# Mutating a minibinder against a Sphingobacterium mobilization protein

The starting design was a 91-residue helical minibinder, set against a putative mobilization protein from Sphingobacterium, possibly just one domain of it.

Target: MTDPINIRGRPAKDYPKRLRVVTIKLTESELEELNLMKTQSGMNRMQLIRKKIFASGEVTMVNVKEVLGELSRQGAELGRIGNNLNQLARHANVLAKQGKLHPHVAEELKKMLEEHAAIQKQLDITWRHLLRAIKK

Starting binder: MSEELKELRKLVSKISKNIDNIDEEELHRALYLAIRLAGSGNLPSDKKQKAINLAKILAEIAIDPDNISEELREGLKEAEKFLDEMEKEEQ

A model of the two together, with the target as the first chain:
Amino acid sequence: MTDPINIRGRPAKDYPKRLRVVTIKLTESELEELNLMKTQSGMNRMQLIRKKIFASGEVTMVNVKEVLGELSRQGAELGRIGNNLNQLARHANVLAKQGKLHPHVAEELKKMLEEHAAIQKQLDITWRHLLRAIKK
Amino acid sequence: MSEELKELRKLVSKISKNIDNIDEEELHRALYLAIRLAGSGNLPSDKKQKAINLAKILAEIAIDPDNISEELREGLKEAEKFLDEMEKEEQ
Repeated sequence: MTDPINIRGRPAKDYPKRLRVVTIKLTESELEELNLMKTQSGMNRMQLIRKKIFASGEVTMVNVKEVLGELSRQGAELGRIGNNLNQLARHANVLAKQGKLHPHVAEELKKMLEEHAAIQKQLDITWRHLLRAIKK
Repeated sequence: MSEELKELRKLVSKISKNIDNIDEEELHRALYLAIRLAGSGNLPSDKKQKAINLAKILAEIAIDPDNISEELREGLKEAEKFLDEMEKEEQ
């Protein structure tokens, strides 16, 4: 693999030129998460890591408001999805009473409903934690 | 997922063209595939909503295939456009 000393994206000439290297190991899911952040932000991995590590104090106060805004938008989207899923579930119940709900359809719908409910529960927990952190 | 998307598109098109004489097995197959599309990972929220809406339309048609509202007919045509767009993006 590449030499740990060989770090890409070194800052402009106005920054200190001394470089120290720290190596970390990531799980597969942690690497995927970092790659998603890169794609969404347009920043390289080193810029992201530096931002998260060295701005965490300011990030905690200002970014909590930004995170709550994004969670509120995601919550609204999940609410609309949930409404549509509930309507589909009601239709599936009618089909089941008619004897027309095939087992493979029922299984796929149950799986999707359970996944949606789990996501909503997790979002709700995260919302409550962040609201307490803001404290008004 | 590409093969299932092509199959779903063909089934929805066929159902739409033959709305007054729907093959029940094809309708239930389409419903199954629409639910699988809606549950597939990494779909943007707007596409997930459209896939769920297609499943709702197909389920409602299946409940009473002899009495299909104009709203459902229009919804099914919009779903054909959605599936066309999805297939173009995979190519």

Binder helix 3 lay along the target's helical stretch from Ile81 to Gln98. Binder helix 2 covered the target's loop residue His102 and the following helix as far as Met112. All structures here, and every gain, loss or lack of change, are computational estimates rather than measurements.

Each step mutated the reference, meaning the best design so far. Mutated positions always belong to the binder.

## Step 1: His28Asn + Ala38Ile + Ala55Leu

His28 rested on the target's His102, Ala38 on its Met112 and Ala55 on its Leu88. Relative to the starting design, predicted affinity was sharply lowered. No reliable binding pose emerged. Enlarging both alanines may have held the helices off the target.

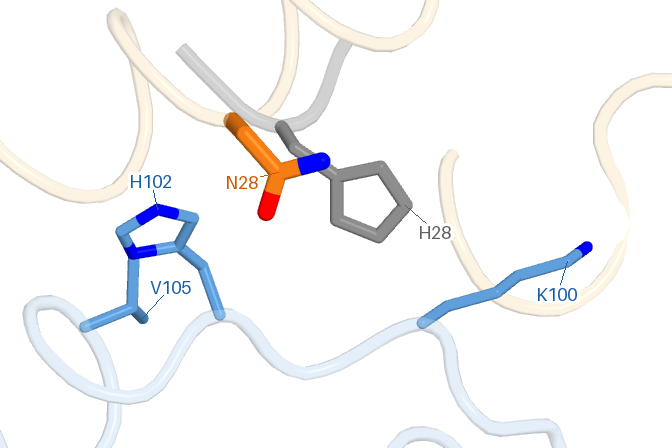
His28Asn near target Lys100, His102 and Val105, with the old side chain gray, the new one orange and target residues blue. In every panel, a dashed line is a polar contact in that particular model; the text goes by what most predictions agree on, which may be fewer bonds.

## Step 2: Tyr32Leu + Lys56Thr

Tyr32 lay against the target's His104, Val105 and Glu108. Lys56 hydrogen-bonded to its Asn84 and Gln87 and touched Leu88. This form was predicted to grip the target more tightly, and became the reference.

Leu32 kept the tyrosine's partners. Thr56 gave up the hydrogen bonds and leaned on target Gln87 and His91, while binder Ala59 eased away from His91. Smaller side chains may have let the helices settle better, but neither mutation was tested alone.

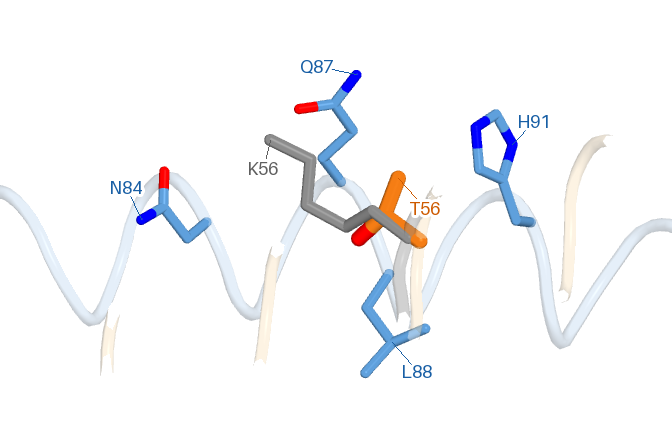
Lys56Thr with target Asn84, Gln87, Leu88 and His91.

## Step 3: Leu31Ala + Arg36His + Gln49Tyr

Leu31 touched the target's Val105, Arg36 formed a salt bridge with its Glu108, and Gln49 met its Ile81. Computed affinity turned out much lower, and the complex could not be placed with confidence. Alanine offers less hydrophobic surface, and histidine is shorter than arginine and mostly uncharged, so helix 2 may have lost its hold.

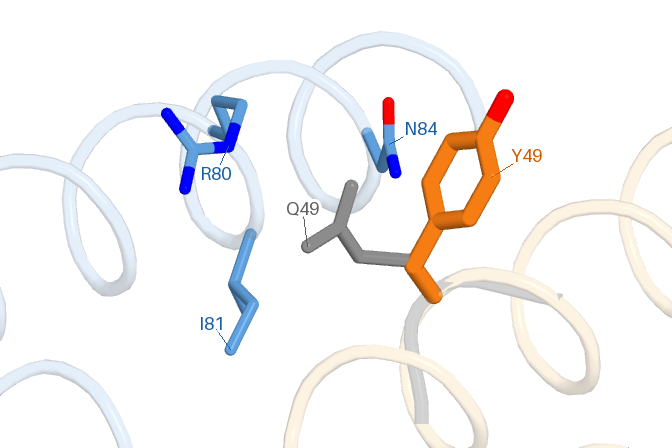
Gln49Tyr, laid onto the reference pose, with target Arg80, Ile81 and Asn84.

## Step 4: His28Asn + Ala55Asn + Glu60Arg

In the reference, His28 hydrogen-bonded to the target's His102 and touched Val105. Ala55 sat on target Leu88, and Glu60 on His91. The variant lost a great deal of predicted affinity.

Asn28 only grazed its partners, while Asn55 and Arg60 kept theirs. Binder Arg36 no longer packed against Glu108, nor Thr56 against His91. A larger, polar amide pressed against leucine was a plausible cost.

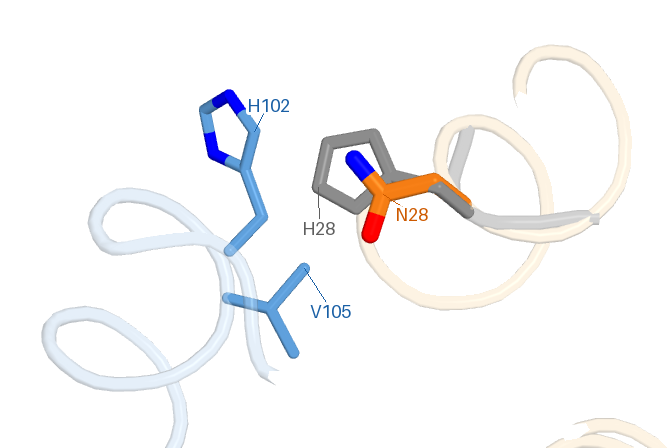
His28Asn with target His102 and Val105.

## Step 5: Ser45Val + Ile63Phe

Ser45 touched the target's Glu77. Ile63 nestled among its His91, Val94 and Leu95, with a backbone hydrogen bond to Gln98. The modelled interaction was greatly weakened.

Val45 additionally reached Ile81. Phe63 left His91 and Leu95, resting on Val94 and Gln98, and its backbone bonded to target Lys100, which binder Ala62 released. The ring was probably too bulky for the isoleucine's niche.

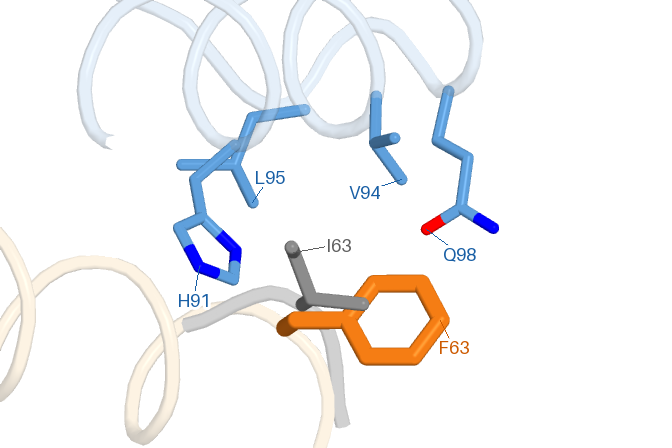
Ile63Phe with target His91, Val94, Leu95 and Gln98.

## Step 6: Gly39Asn + Ala55Phe + Ala62Glu

Gly39 brushed the target's Met112 and Glu115, and Ala55 faced its Leu88. Ala62 lay on target Leu95, its backbone bonded to Lys100. Predicted affinity fell far below that of the reference, with no dependable pose. Crowding at Leu88 or a charge against Leu95 could each have been responsible.

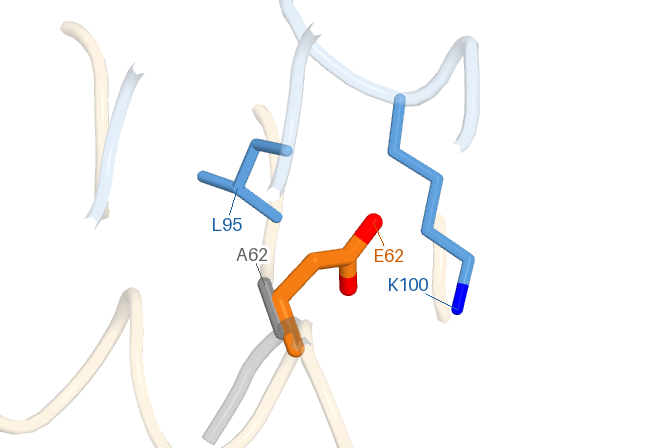
Ala62Glu with target Leu95 and Lys100.

## Step 7: Leu31Val + Arg36Asn

Leu31 covered the target's Val105, and Arg36 paired with its Glu108. This form was expected to grip far less tightly. Its position on the target was uncertain. As in step 3, a shortened hydrophobic side chain came with loss of the positive charge, so their effects could not be separated.

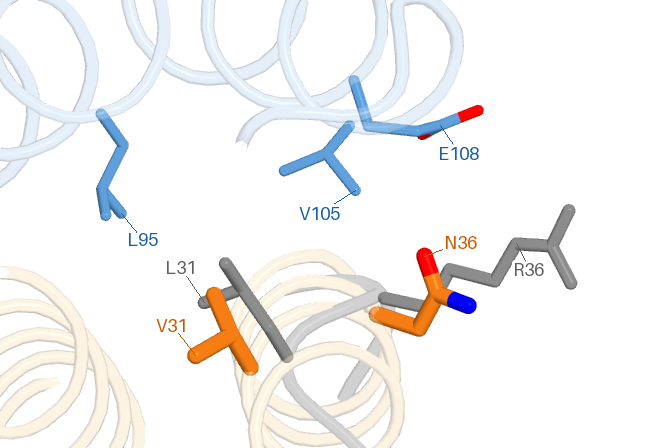
Leu31Val + Arg36Asn with target Leu95, Val105 and Glu108.

## Step 8: His28Tyr + Ser45Val + Lys48Ile

His28 was hydrogen-bonded to the target's His102, Ser45 met its Glu77, and Lys48 lay across its Ile81. Computed affinity came out lower.

Tyr28 still touched His102 and Val105, but without the hydrogen bond. Val45 reached Ile81, whereas Ile48 nearly lost it. Lysine's long hydrocarbon stem may cover Ile81 better than a shorter, branched side chain.

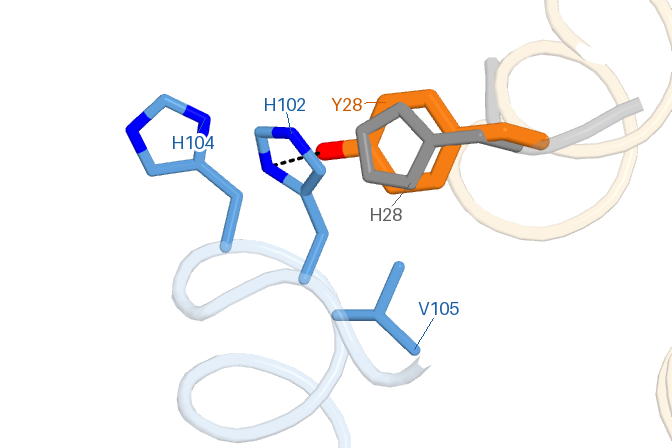
His28Tyr with target His102, His104 and Val105.

## Step 9: Gln49Lys + Ala59Ser + Ala62Val

Gln49 rested on the target's Ile81 and Ala62 on its Leu95, while Ala59 skimmed Leu88, His91 and Leu95. The variant lost much of its predicted affinity and had no convincing pose. Lys49 may have been repelled by target Arg80, and serine and valine both favor helices less than alanine does.

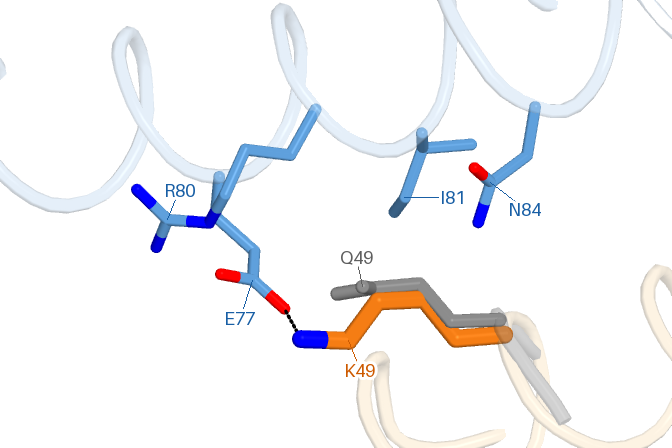
Gln49Lys with target Glu77, Arg80, Ile81 and Asn84.

## Step 10: Gly39Lys + Gln49Tyr

Gly39 lay just within reach of the target's Met112 and Glu115, and Gln49 touched its Ile81. In the model, the interaction was severely weakened.

Lys39 formed a salt bridge with Glu108 and touched Met112. Tyr49 left Ile81 for target Arg80 and Asn84. Along helix 3, Ser45 gained a hydrogen bond to Glu77 and Ala59 met His91, but Ala62 and Ile63 lost their backbone bonds. The tyrosine may have shifted that helix, outweighing the new charge pair.

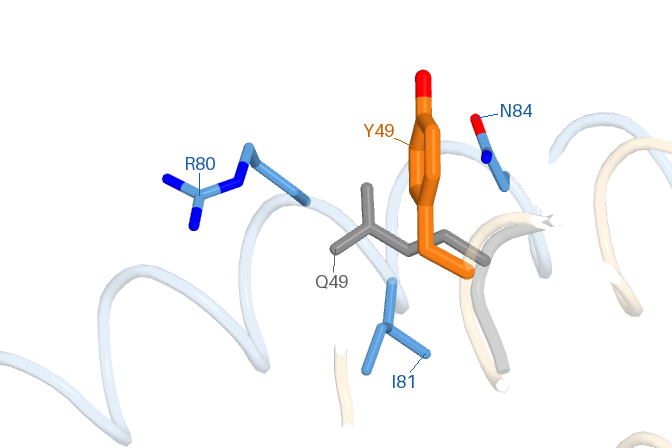
Gln49Tyr with target Arg80, Ile81 and Asn84.

## Step 11: Ala55Asn + Ala59Ile + Glu60Tyr

Ala55 sat against the target's Leu88, Ala59 lightly met Leu88, His91 and Leu95, and Glu60 touched His91. Predicted affinity was drastically lowered, and no trustworthy pose was found. All the replacements added bulk along one face of helix 3, which probably had too little room.

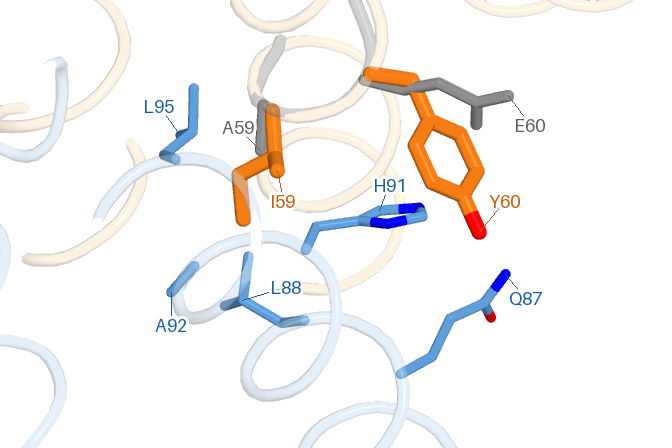
Ala59Ile + Glu60Tyr, laid onto the reference pose, with target Gln87, Leu88, His91, Ala92 and Leu95.

## Step 12: Ala62Tyr + Ile63Thr

Ala62 and Ile63 shared the target's Leu95, and Ile63 also touched its His91 and Val94. This form was predicted to grip less tightly.

Both backbone hydrogen bonds survived, and Tyr62 added packing against target Lys100. Thr63 lost His91, as did binder Thr56, and Leu32 slipped off Glu108. These distant losses suggested that the binder had tilted, perhaps to accommodate the tyrosine.

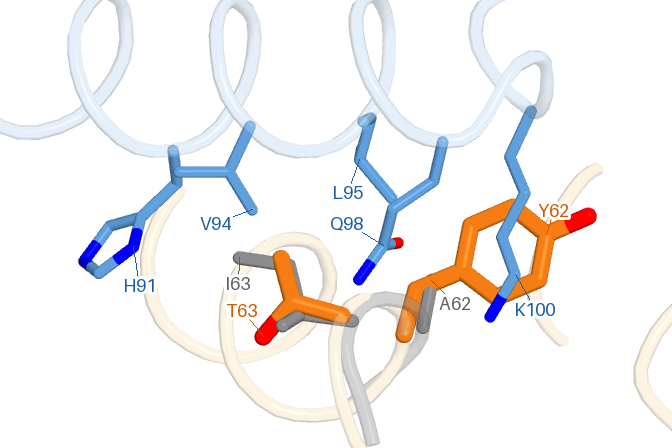
Ala62Tyr + Ile63Thr with target His91, Val94, Leu95, Gln98 and Lys100.

## Step 13: Leu31Phe + Lys48Arg

Leu31 contacted the target's Val105, and Lys48 its Ile81. Computed affinity turned out far lower.

Phe31 reached target Leu88 and Leu95 as well as Val105, and Arg48 stayed on Ile81. The contacts did not explain the drop, though the ring may have overfilled the space between the target's helices.

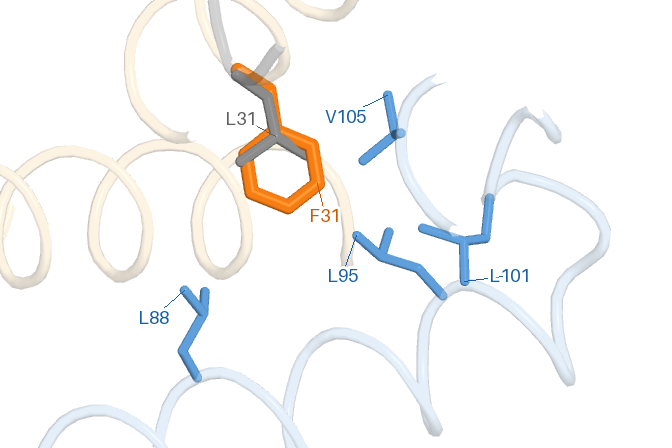
Leu31Phe with target Leu88, Leu95, Leu101 and Val105.

## Step 14: Gly39Arg + Glu60Lys + Met86Leu

Gly39 scarcely met the target's Met112 and Glu115, and Glu60 lay on its His91. Met86, in helix 4, had no consistent target contact. The variant gained predicted affinity and became the reference.

Arg39 formed salt bridges with target Glu108 and Glu115 and lay against Met112 and Lys111, despite the latter's like charge. Lys60 stayed on His91, and Leu86 remained off the interface. Binder Ile35 took over Met112 from Ala38, while Thr56 lost Gln87 and His91. Arginine spanning the glutamates was the likeliest benefit, since Lys39 had paired only with Glu108, but it was not tested alone.

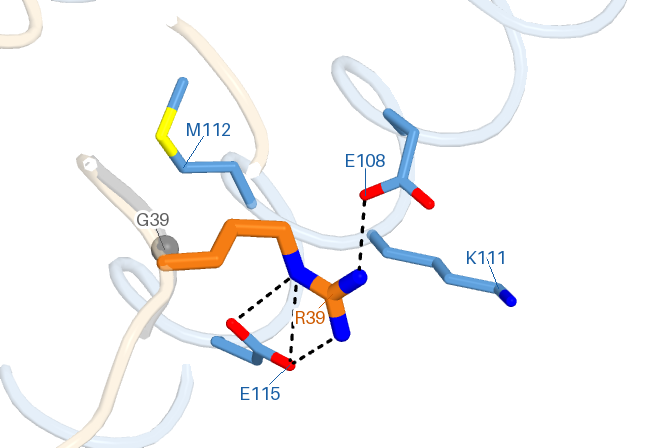
Gly39Arg with target Glu108, Lys111, Met112 and Glu115.

## Step 15: His28Asp + Arg36Lys + Ile63Asn

His28 bonded to the target's His102, Arg36 paired with its Glu108, and Ile63 sat among His91, Val94 and Leu95. The modelled interaction was essentially preserved, and the reference stayed.

Asp28 only brushed target Lys100 and Val105, and Lys36 touched Glu108 without a salt bridge. Asn63 kept Val94 and Leu95 and hydrogen-bonded to the backbone of His91 and Leu95. Those bonds may have offset the losses, or Arg39 may have made Arg36 less important.

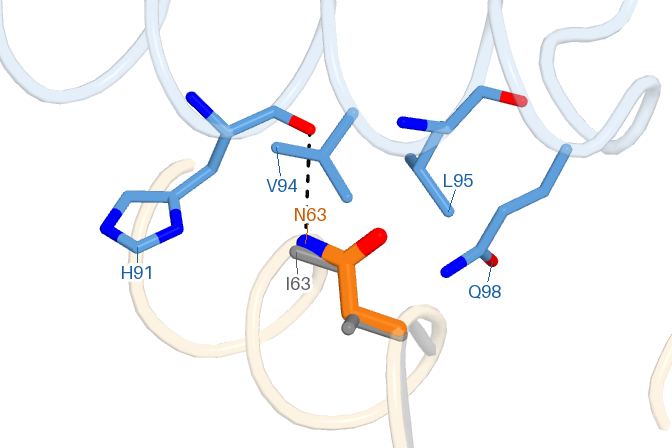
Ile63Asn with target His91, Val94, Leu95 and Gln98.

## Step 16: Leu32Phe + Ala59Val + Pro65Val

Leu32 lay on the target's His104, Val105 and Glu108. Ala59 skimmed its Leu88, His91 and Leu95, and Pro65, in a loop, grazed Lys100. Predicted affinity was neither clearly raised nor lowered, so the reference was kept.

Phe32 held the same partners, Val59 settled against His91 and Leu95, and Val65 made no lasting contact. Binder His28 and Ala62 lost their hydrogen bonds, possibly cancelling the added packing.

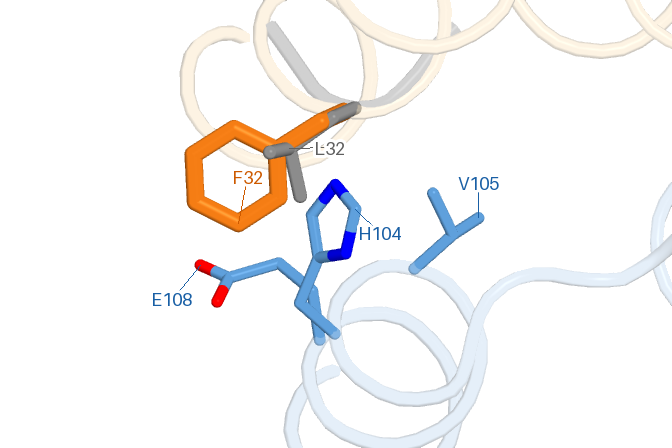
Leu32Phe with target His104, Val105 and Glu108.

## Step 17: Ala55Arg + Pro65Ala

Ala55 faced the target's Leu88, and Pro65 lightly touched its Lys100. This form was predicted to grip much less tightly and gave no credible pose. A long, charged side chain probably could not fit against the leucine.

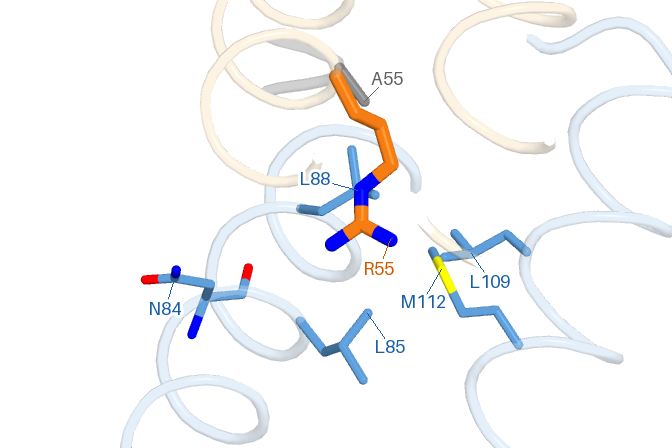
Ala55Arg, laid onto the reference pose, with target Asn84, Leu85, Leu88, Leu109 and Met112.

## The final design

The best design came from step 14 and carried Tyr32Leu + Gly39Arg + Lys56Thr + Glu60Lys + Met86Leu. It was predicted to bind far better than the start, with a confidently modelled interface.

Final binder: MSEELKELRKLVSKISKNIDNIDEEELHRALLLAIRLARSGNLPSDKKQKAINLATILAKIAIDPDNISEELREGLKEAEKFLDELEKEEQ

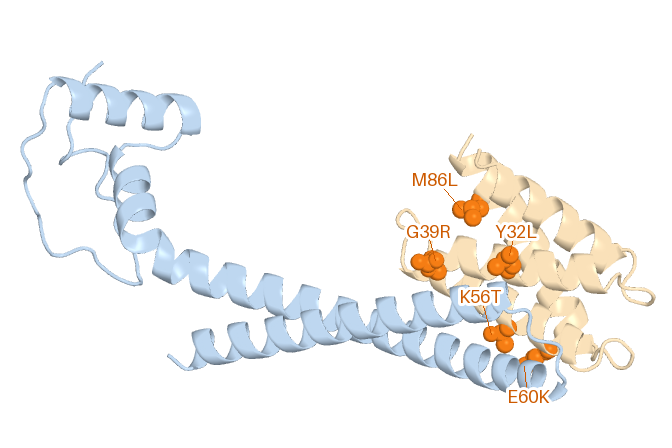
The final complex, with the target pale blue, the binder pale orange and side chains differing from the start as orange spheres.

## What this target wants

The predictions favor a closely fitted hydrophobic center. Binder Leu31 covered target Val105, while Ile35 and Ile52, neither ever mutated, shared Leu88 with Ala55. Every variant replacing Leu31 or Ala55 fared much worse, although mutations always came in groups, so individual assignments remain inferences.

On helix 2, the predictions favor long, positive side chains at 36 and 39, facing the target's Glu108 and Glu115, especially arginine at 39. Position 32 accepted leucine or phenylalanine. His28 bonded to target His102, but was dispensable in one combination.

On helix 3, they favor Lys48 and Gln49 over target Ile81, alanine or valine at 59, Lys60 against His91, and alanine at 62. Isoleucine at 63 suited the target's Val94 and Leu95, with asparagine a possible alternative.

The changes to avoid, by these predictions, are anything larger than alanine at 55 or 62, resizing Leu31, and aromatic rings at 49 or 63.